# Shaping a nanobody against a Vibrio nucleoside phosphorylase

The target is pyrimidine/purine nucleoside phosphorylase from Vibrio.

Target sequence: MQEFEELKYVQSFIFFDGKSLIRDFVDPTGRKISYGFMLKGKFIWKAIGIERFSIFSGEAIFLFEGATVSVGAGEHVTIPHDVEFVVEVTSDLDYRCDYE

Starting nanobody, numbered sequentially along the chain: EVQLVESGGGLVQPGRSLTLSCAASGFTISGKLMGWYRQAPGKQRELVAAILNGNTIYIDSVRGRFTISRDNAKNSIYLQMNSLRPEDTALYYCARIEIYMGGGREYVYWGQGTQVTVSS

Computed backbone of the complex, before any changes:
Amino acid sequence: MQEFEELKYVQSFIFFDGKSLIRDFVDPTGRKISYGFMLKGKFIWKAIGIERFSIFSGEAIFLFEGATVSVGAGEHVTIPHDVEFVVEVTSDLDYRCDYE
Amino acid sequence: EVQLVESGGGLVQPGRSLTLSCAASGFTISGKLMGWYRQAPGKQRELVAAILNGNTIYIDSVRGRFTISRDNAKNSIYLQMNSLRPEDTALYYCARIEIYMGGGREYVYWGQGTQVTVSS
């Protein structure tokens, strides 16, 4: 099934010395969505709400609350609210993040 | 009352080493992203190193020379600075850091700083 969403572009951010690019959007219901890249390297983030990462390409390891989750293209990982988590990118990561 | 108190700065010759310490009070550092920023005269404050449990990040100019570490029992973090160069001269700040992907928000709470001067 092909899904088309009308997304309103909000803004872009660059973190970690140019190694992370994030583009923020809002869907018609007001929900926040980010499309981003993380280049090969290590990143540390904090989740406000629940964050659901969907991977389009690349490979990474997500580390949070003692869990270790490896993901690649077509895979997903969900980060609990209010946790700090590590993303170890082993192949440049192209992803979407949904927020709850 | 949340406080971060830096110490260990000083005047040193190029090529020497220095260890900075930061004692935190009013919150527990375990499970939180902690780090060191520095501000050279006339420049913006920049991240130097950060640590979350056993995971560390360094800017390229200090990688291999500086080592960040933490001691949760003492509620403290440290910065071991080896092979110091004149360009490392700056006011060094201990920091509690929160970087949120959503909204692109970065919140930093820092102390008063400790001066490091590297001069012949």

All structures here are predicted, and every binding outcome is computed from them rather than measured.

## CDR3 and CDR2 along the target's strands

Trial 1 applies I99F to the starting design, the initial reference, and yields a looser predicted binder. Both side chains lie against target F15, F16 and W45 and keep a backbone hydrogen bond with target K46. Elsewhere, however, binder L33 and R96 lose their bonds to target E84, suggesting that the bulkier ring shifts the nanobody.

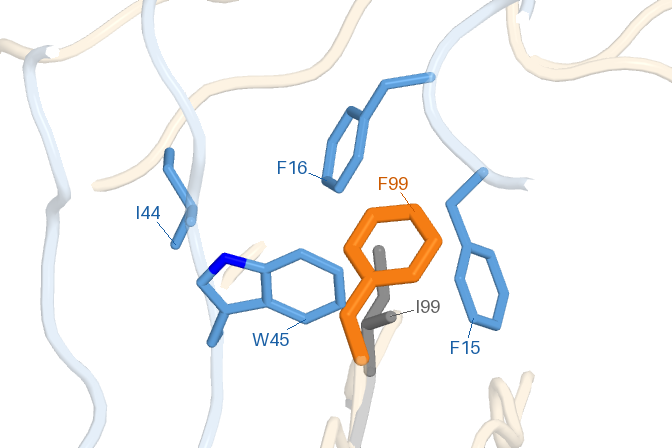
I99F is shown with target F15, F16 and W45, with the old side chain gray, the new one orange and the target blue. Here and below, any dashes link polar atoms that lie close in one sampled model; the discussion ignores those that don't recur across predictions.

In trial 2, I57V counts as a loser for predicted binding. I57, in CDR2, reaches target F16, K42, F43 and I44, whereas valine reaches only K42 and I44. Being one carbon smaller, it probably covers less of this largely nonpolar patch.

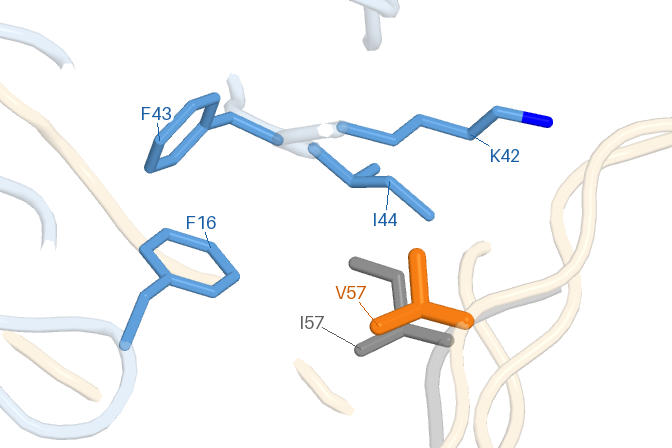
I57V is shown beside target F16, K42, F43 and I44.

The computed outcome for trial 3, M101T with G104E, is a large loss. In the reference, M101 lies among target I22, W45, F53, Y95 and C97, while G104 grazes target F13, F15 and D24. The variant cannot be placed reliably. Threonine may be too short, or glutamate may repel D24, but the trial cannot separate these effects.

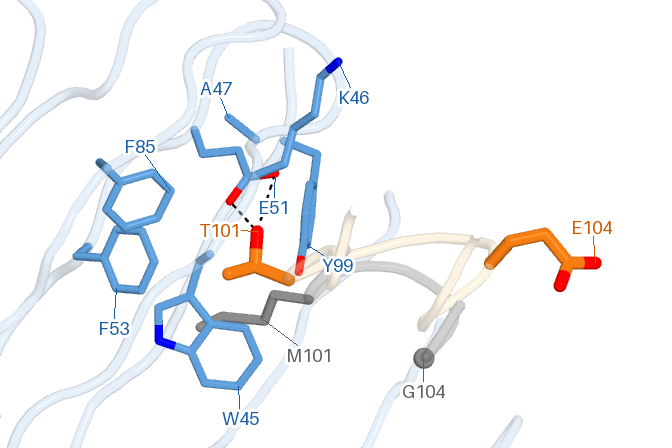
M101T and G104E are shown with target W45, E51, F53 and Y99.

Trial 4 combines L52I with Y100D and yields a far looser predicted binder, with no dependable model of the complex. L52 in CDR2 normally rests on target I44 and E84, and Y100 in CDR3 on target K46, A47 and I48. Either altered branching at 52 or a small charged group at 100 could spoil the fit.

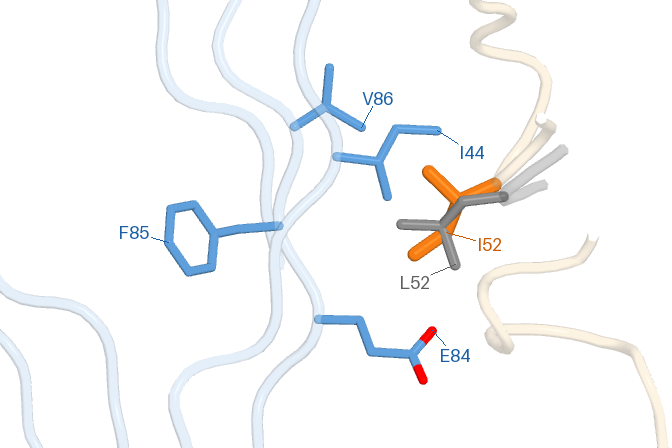
L52I is shown with target I44, E84, F85 and V86.

L52H, in trial 5, is a predicted loser. Histidine keeps the contacts with target I44 and E84 and adds a hydrogen bond to E84, but binder R96 loses its salt bridge to that same glutamate. A new polar contact can apparently cost more than it brings when it displaces an existing partner.

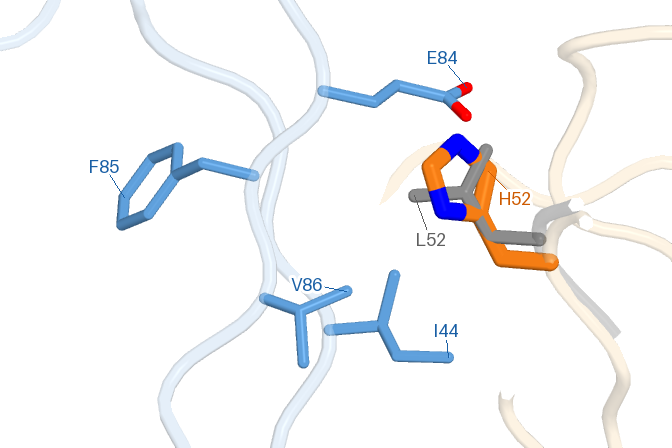
L52H is shown next to target I44, E84, F85 and V86.

## The tip of CDR3

For trial 6, M101R with G102L, the computed outcome is a gain, and this design becomes the reference. Arginine retains methionine's packing against target I22, W45 and F53, gives up target Y95 and C97, and forms a salt bridge with target E51 and a hydrogen bond to target Y99. Its long hydrocarbon stem and charged end seem well suited to a hydrophobic pocket bordered by an acid.

Meanwhile, L102 trades glycine's backbone hydrogen bond to target Y99 for packing against target D24, K32, I48 and Y99. Both changes plausibly help, and neither can be credited alone.

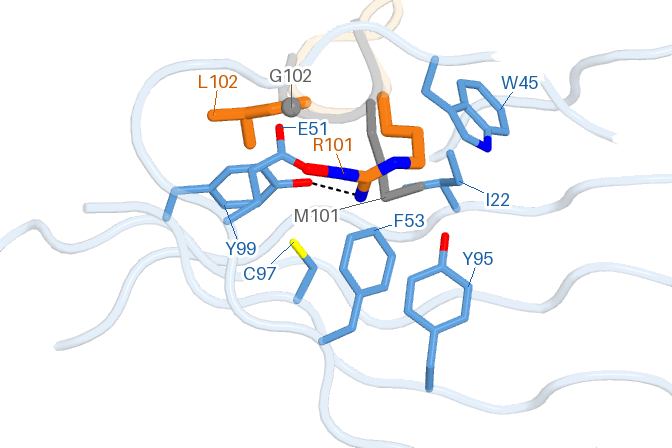
M101R and G102L are shown among target I22, W45, E51, F53 and Y99.

Trial 7 applies L102I and yields a far looser binder in the prediction. Isoleucine touches target D24, K32, I48 and Y99 just as leucine does, so the contacts do not explain the result. Branching nearer the backbone may strain the loop.

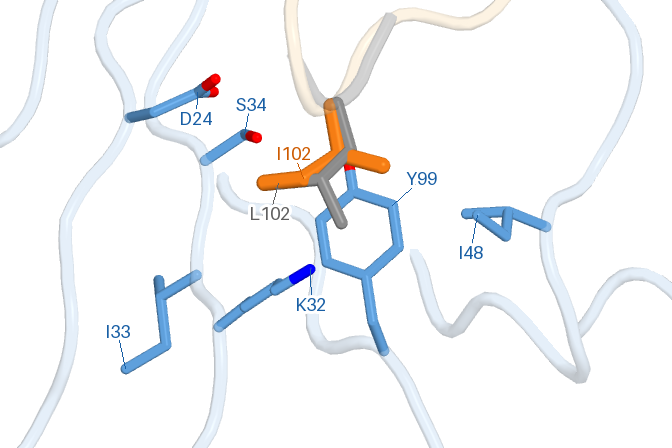
L102I is shown with target D24, K32, I48 and Y99.

In trial 8, the binder changes K32A and R101L count as a heavy loser for predicted binding. No reliable complex emerges. Binder K32, in CDR1, only brushes target E84 in the reference, so the likelier cause is R101L, since leucine cannot form the salt bridge with target E51.

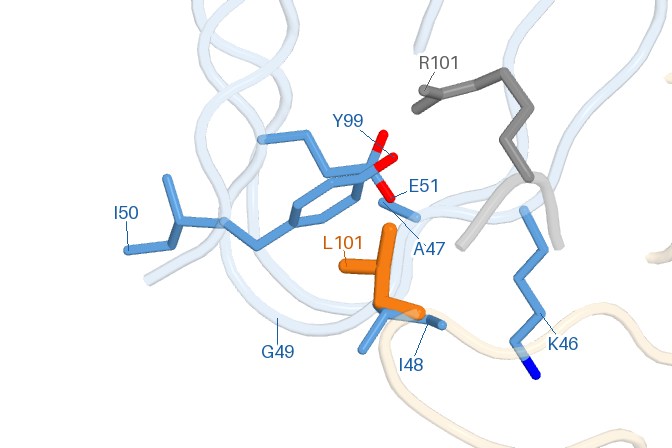
R101L, superimposed on the reference pose, is shown with target K46, I48, E51 and Y99.

## CDR3 around target W45, K46 and I48

The computed outcome for trial 9, R96K with Y100I, is a loss. R96 forms a salt bridge with target E84, while the shorter lysine holds no persistent contact despite its equal charge. I100 keeps target K46 and I48 but lets go of A47. Either difference could contribute.

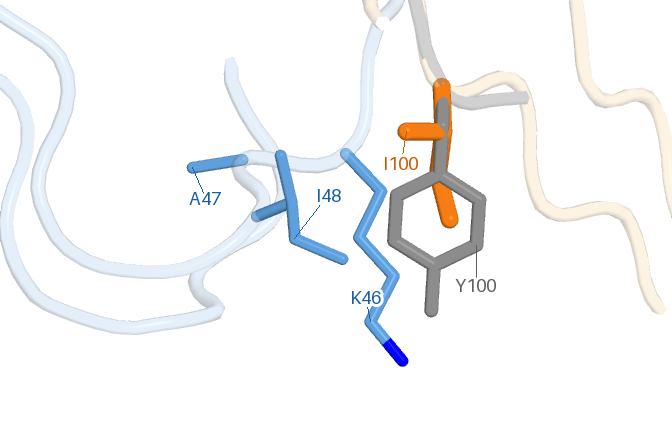
Y100I is shown against target K46, A47 and I48.

Trial 10 applies G54D and Y100M, yielding a tighter predicted binder and a new reference. Position 54, in CDR2, makes no lasting target contact before or after. M100 lies on target K46 and I48, without tyrosine's contact to A47. The contacts do not account for the gain, which could reflect methionine's flexibility or an indirect effect of D54. Because A47 appears dispensable here, R96K becomes the stronger suspect in trial 9.

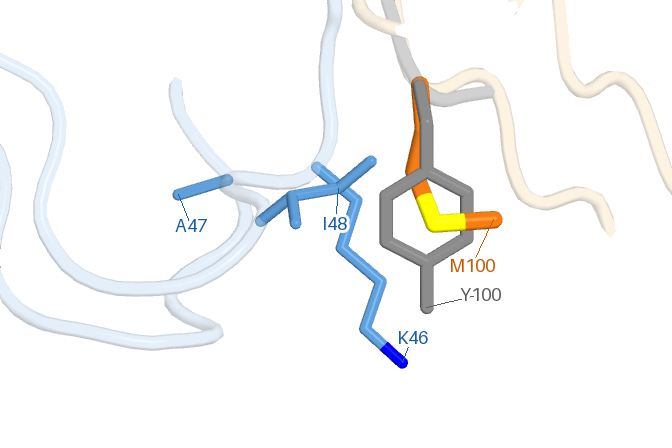
Y100M is shown against target K46, A47 and I48.

Trial 11 repeats I99F on this reference, where it is a predicted loser by a wide margin. I99 sits against target F15, F16 and W45, but the phenylalanine variant finds no convincing placement. Losses in two backgrounds suggest that this aromatic patch accommodates a compact aliphatic group better than another ring.

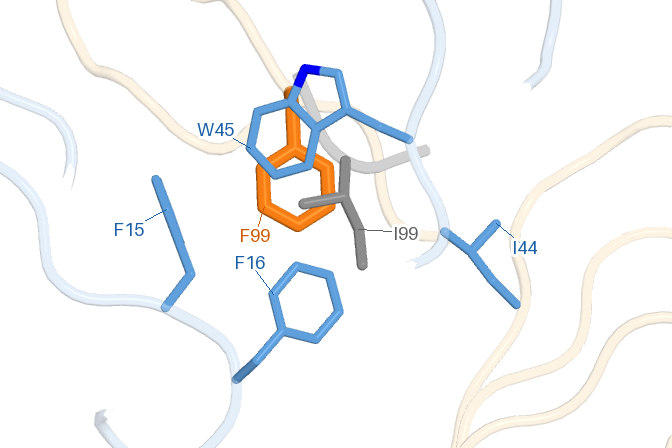
I99F is shown with target F15, F16, I44 and W45.

For trial 12, R101G with R105I, the modelled outcome is a large loss, and the binding geometry becomes uncertain. Glycine removes the side chain that packs against target I22, W45 and F53 and pairs with E51. R105I also replaces a residue resting on target I48, so the emptied pocket is a likely cause but not an isolated one.

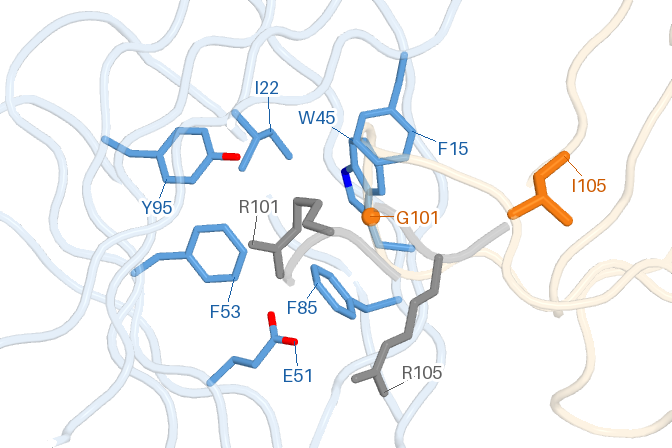
R101G and R105I, superimposed on the reference pose, are shown with target I22, W45, E51 and F53.

## CDR1 and the base of CDR3 near target E84

Trial 13 applies L33N and yields a far looser predicted binder that cannot be positioned with confidence. L33, in CDR1, covers target I44 and hydrogen bonds to target E84 through its backbone. Asparagine is similar in size but polar, and is probably a poor partner for that isoleucine.

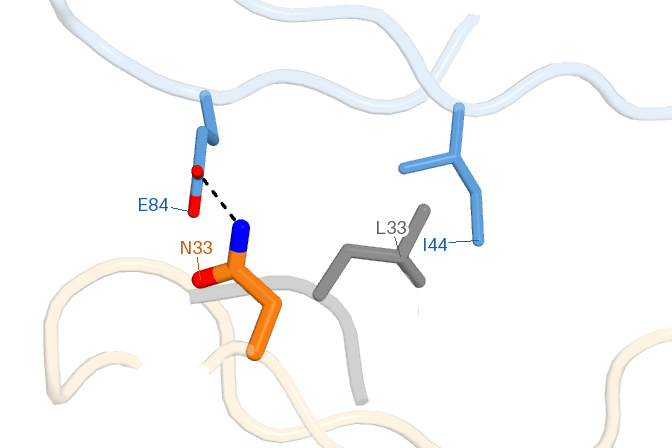
L33N is shown with target I44 and E84.

E98I, in trial 14, counts as a winner for predicted binding and is carried into the reference. E98 forms a salt bridge with target K46 but also sits near the negatively charged target E84. Isoleucine still packs against K46 while removing both the attraction and the repulsion, and binder L102 renews its contact with target D24. Relief of the repulsion, perhaps with easier burial of a nonpolar group, seems to outweigh the lost salt bridge.

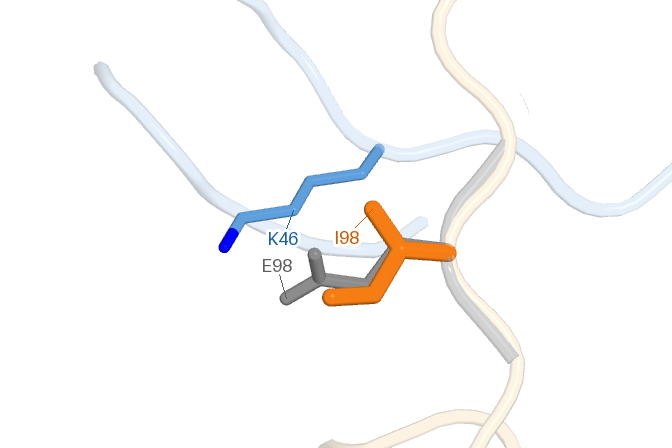
E98I is shown beside target K46.

The computed outcome for trial 15, R96F with G104I, is a large loss, with no trustworthy complex to inspect. Phenylalanine cannot replace the salt bridge from R96 to target E84. Isoleucine may also crowd or stiffen the loop where G104 only skims target F13 and F15.

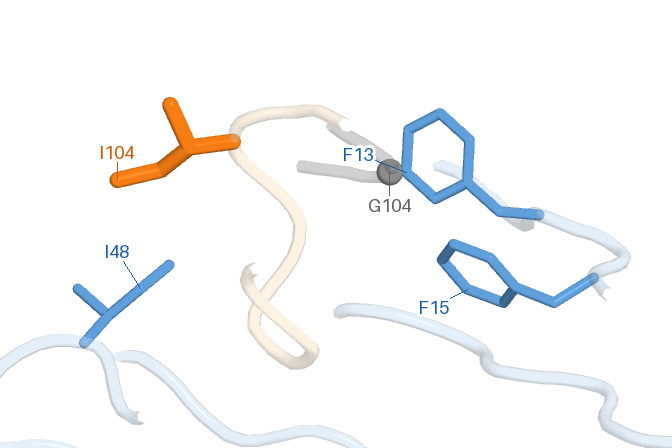
G104I, superimposed on the reference pose, is shown with target F13, F15 and I48.

## CDR3 beside target D24 and K32

Trial 16 applies L102D and yields a far looser predicted binder. Aspartate forms a salt bridge with target K32 and still touches target Y99, but loses leucine's packing on target D24 and I48. Binder M100 also leaves target K46, and G103 loses its backbone hydrogen bond to D24. Although R101 gains contacts with target Y95 and C97, the loop as a whole appears less well seated.

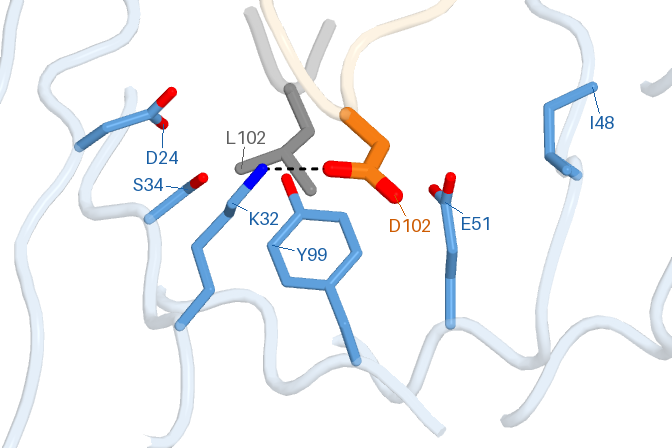
L102D is shown with target D24, K32, I48 and Y99.

In trial 17, L102D with G104Y is a heavy loser for predicted binding. D102 packs against target K32, I48 and Y99 and pairs with that lysine, but lies close to the like charge of target D24. Y104 settles on target F13 and F15, while M100 again loses target K46. The added aromatic packing does not rescue a design carrying aspartate at 102.

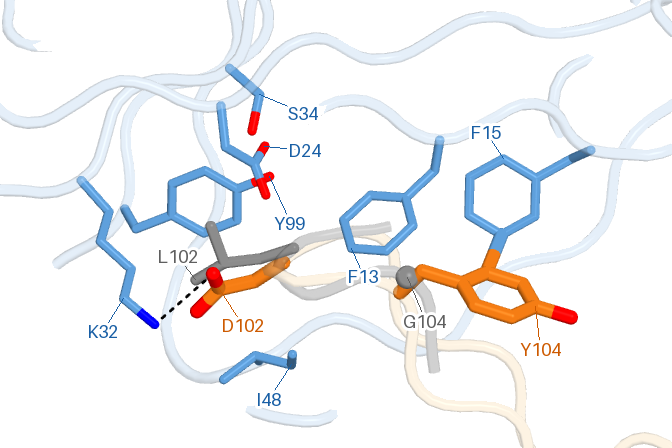
L102D and G104Y are shown with target F13, F15, D24, K32, I48 and Y99.

## The whole interface

The best design is the one from trial 14. It carries G54D, E98I, Y100M, M101R and G102L, and is predicted to bind far better than the start, with a confidently modelled interface.

Final sequence: EVQLVESGGGLVQPGRSLTLSCAASGFTISGKLMGWYRQAPGKQRELVAAILNDNTIYIDSVRGRFTISRDNAKNSIYLQMNSLRPEDTALYYCARIIIMRLGGREYVYWGQGTQVTVSS

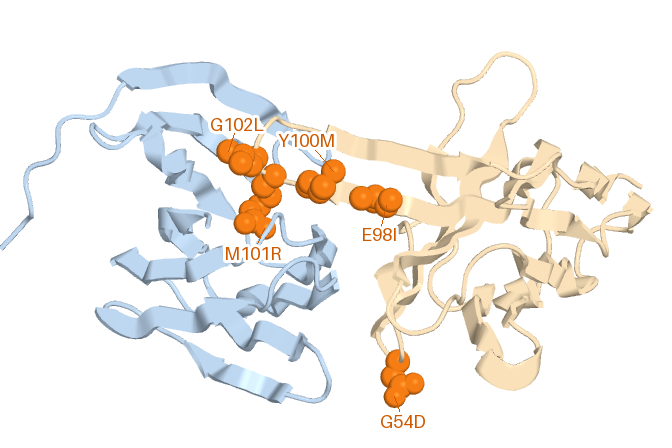
The final complex is shown with the target pale blue, the binder pale orange and the side chains that differ from the start as orange spheres.

The predictions favor a mostly nonpolar stretch of CDR3 with precisely placed arginines. Binder I98 and M100 lie along target K46, I99 fits against target F15, F16 and W45, and L102 covers target D24, K32, I48 and Y99. R96 pairs with target E84, and R101 packs in the hydrophobic pocket while reaching target E51. Outside CDR3, the models prefer leucines at 33 and 52 and isoleucine at 57, all gathered around target I44.

They disfavor phenylalanine at binder position 99, isoleucine or aspartate at 102, valine at 57, and the polar replacements tried at 33 and 52. Replacing R96, shortening residue 101 and enlarging G104 also accompany predicted losses, though only in paired changes. Overall, the predictions favor close nonpolar packing, and an added hydrogen bond or salt bridge is unlikely to help if it displaces an existing partner or brings an acid close to target D24 or E84.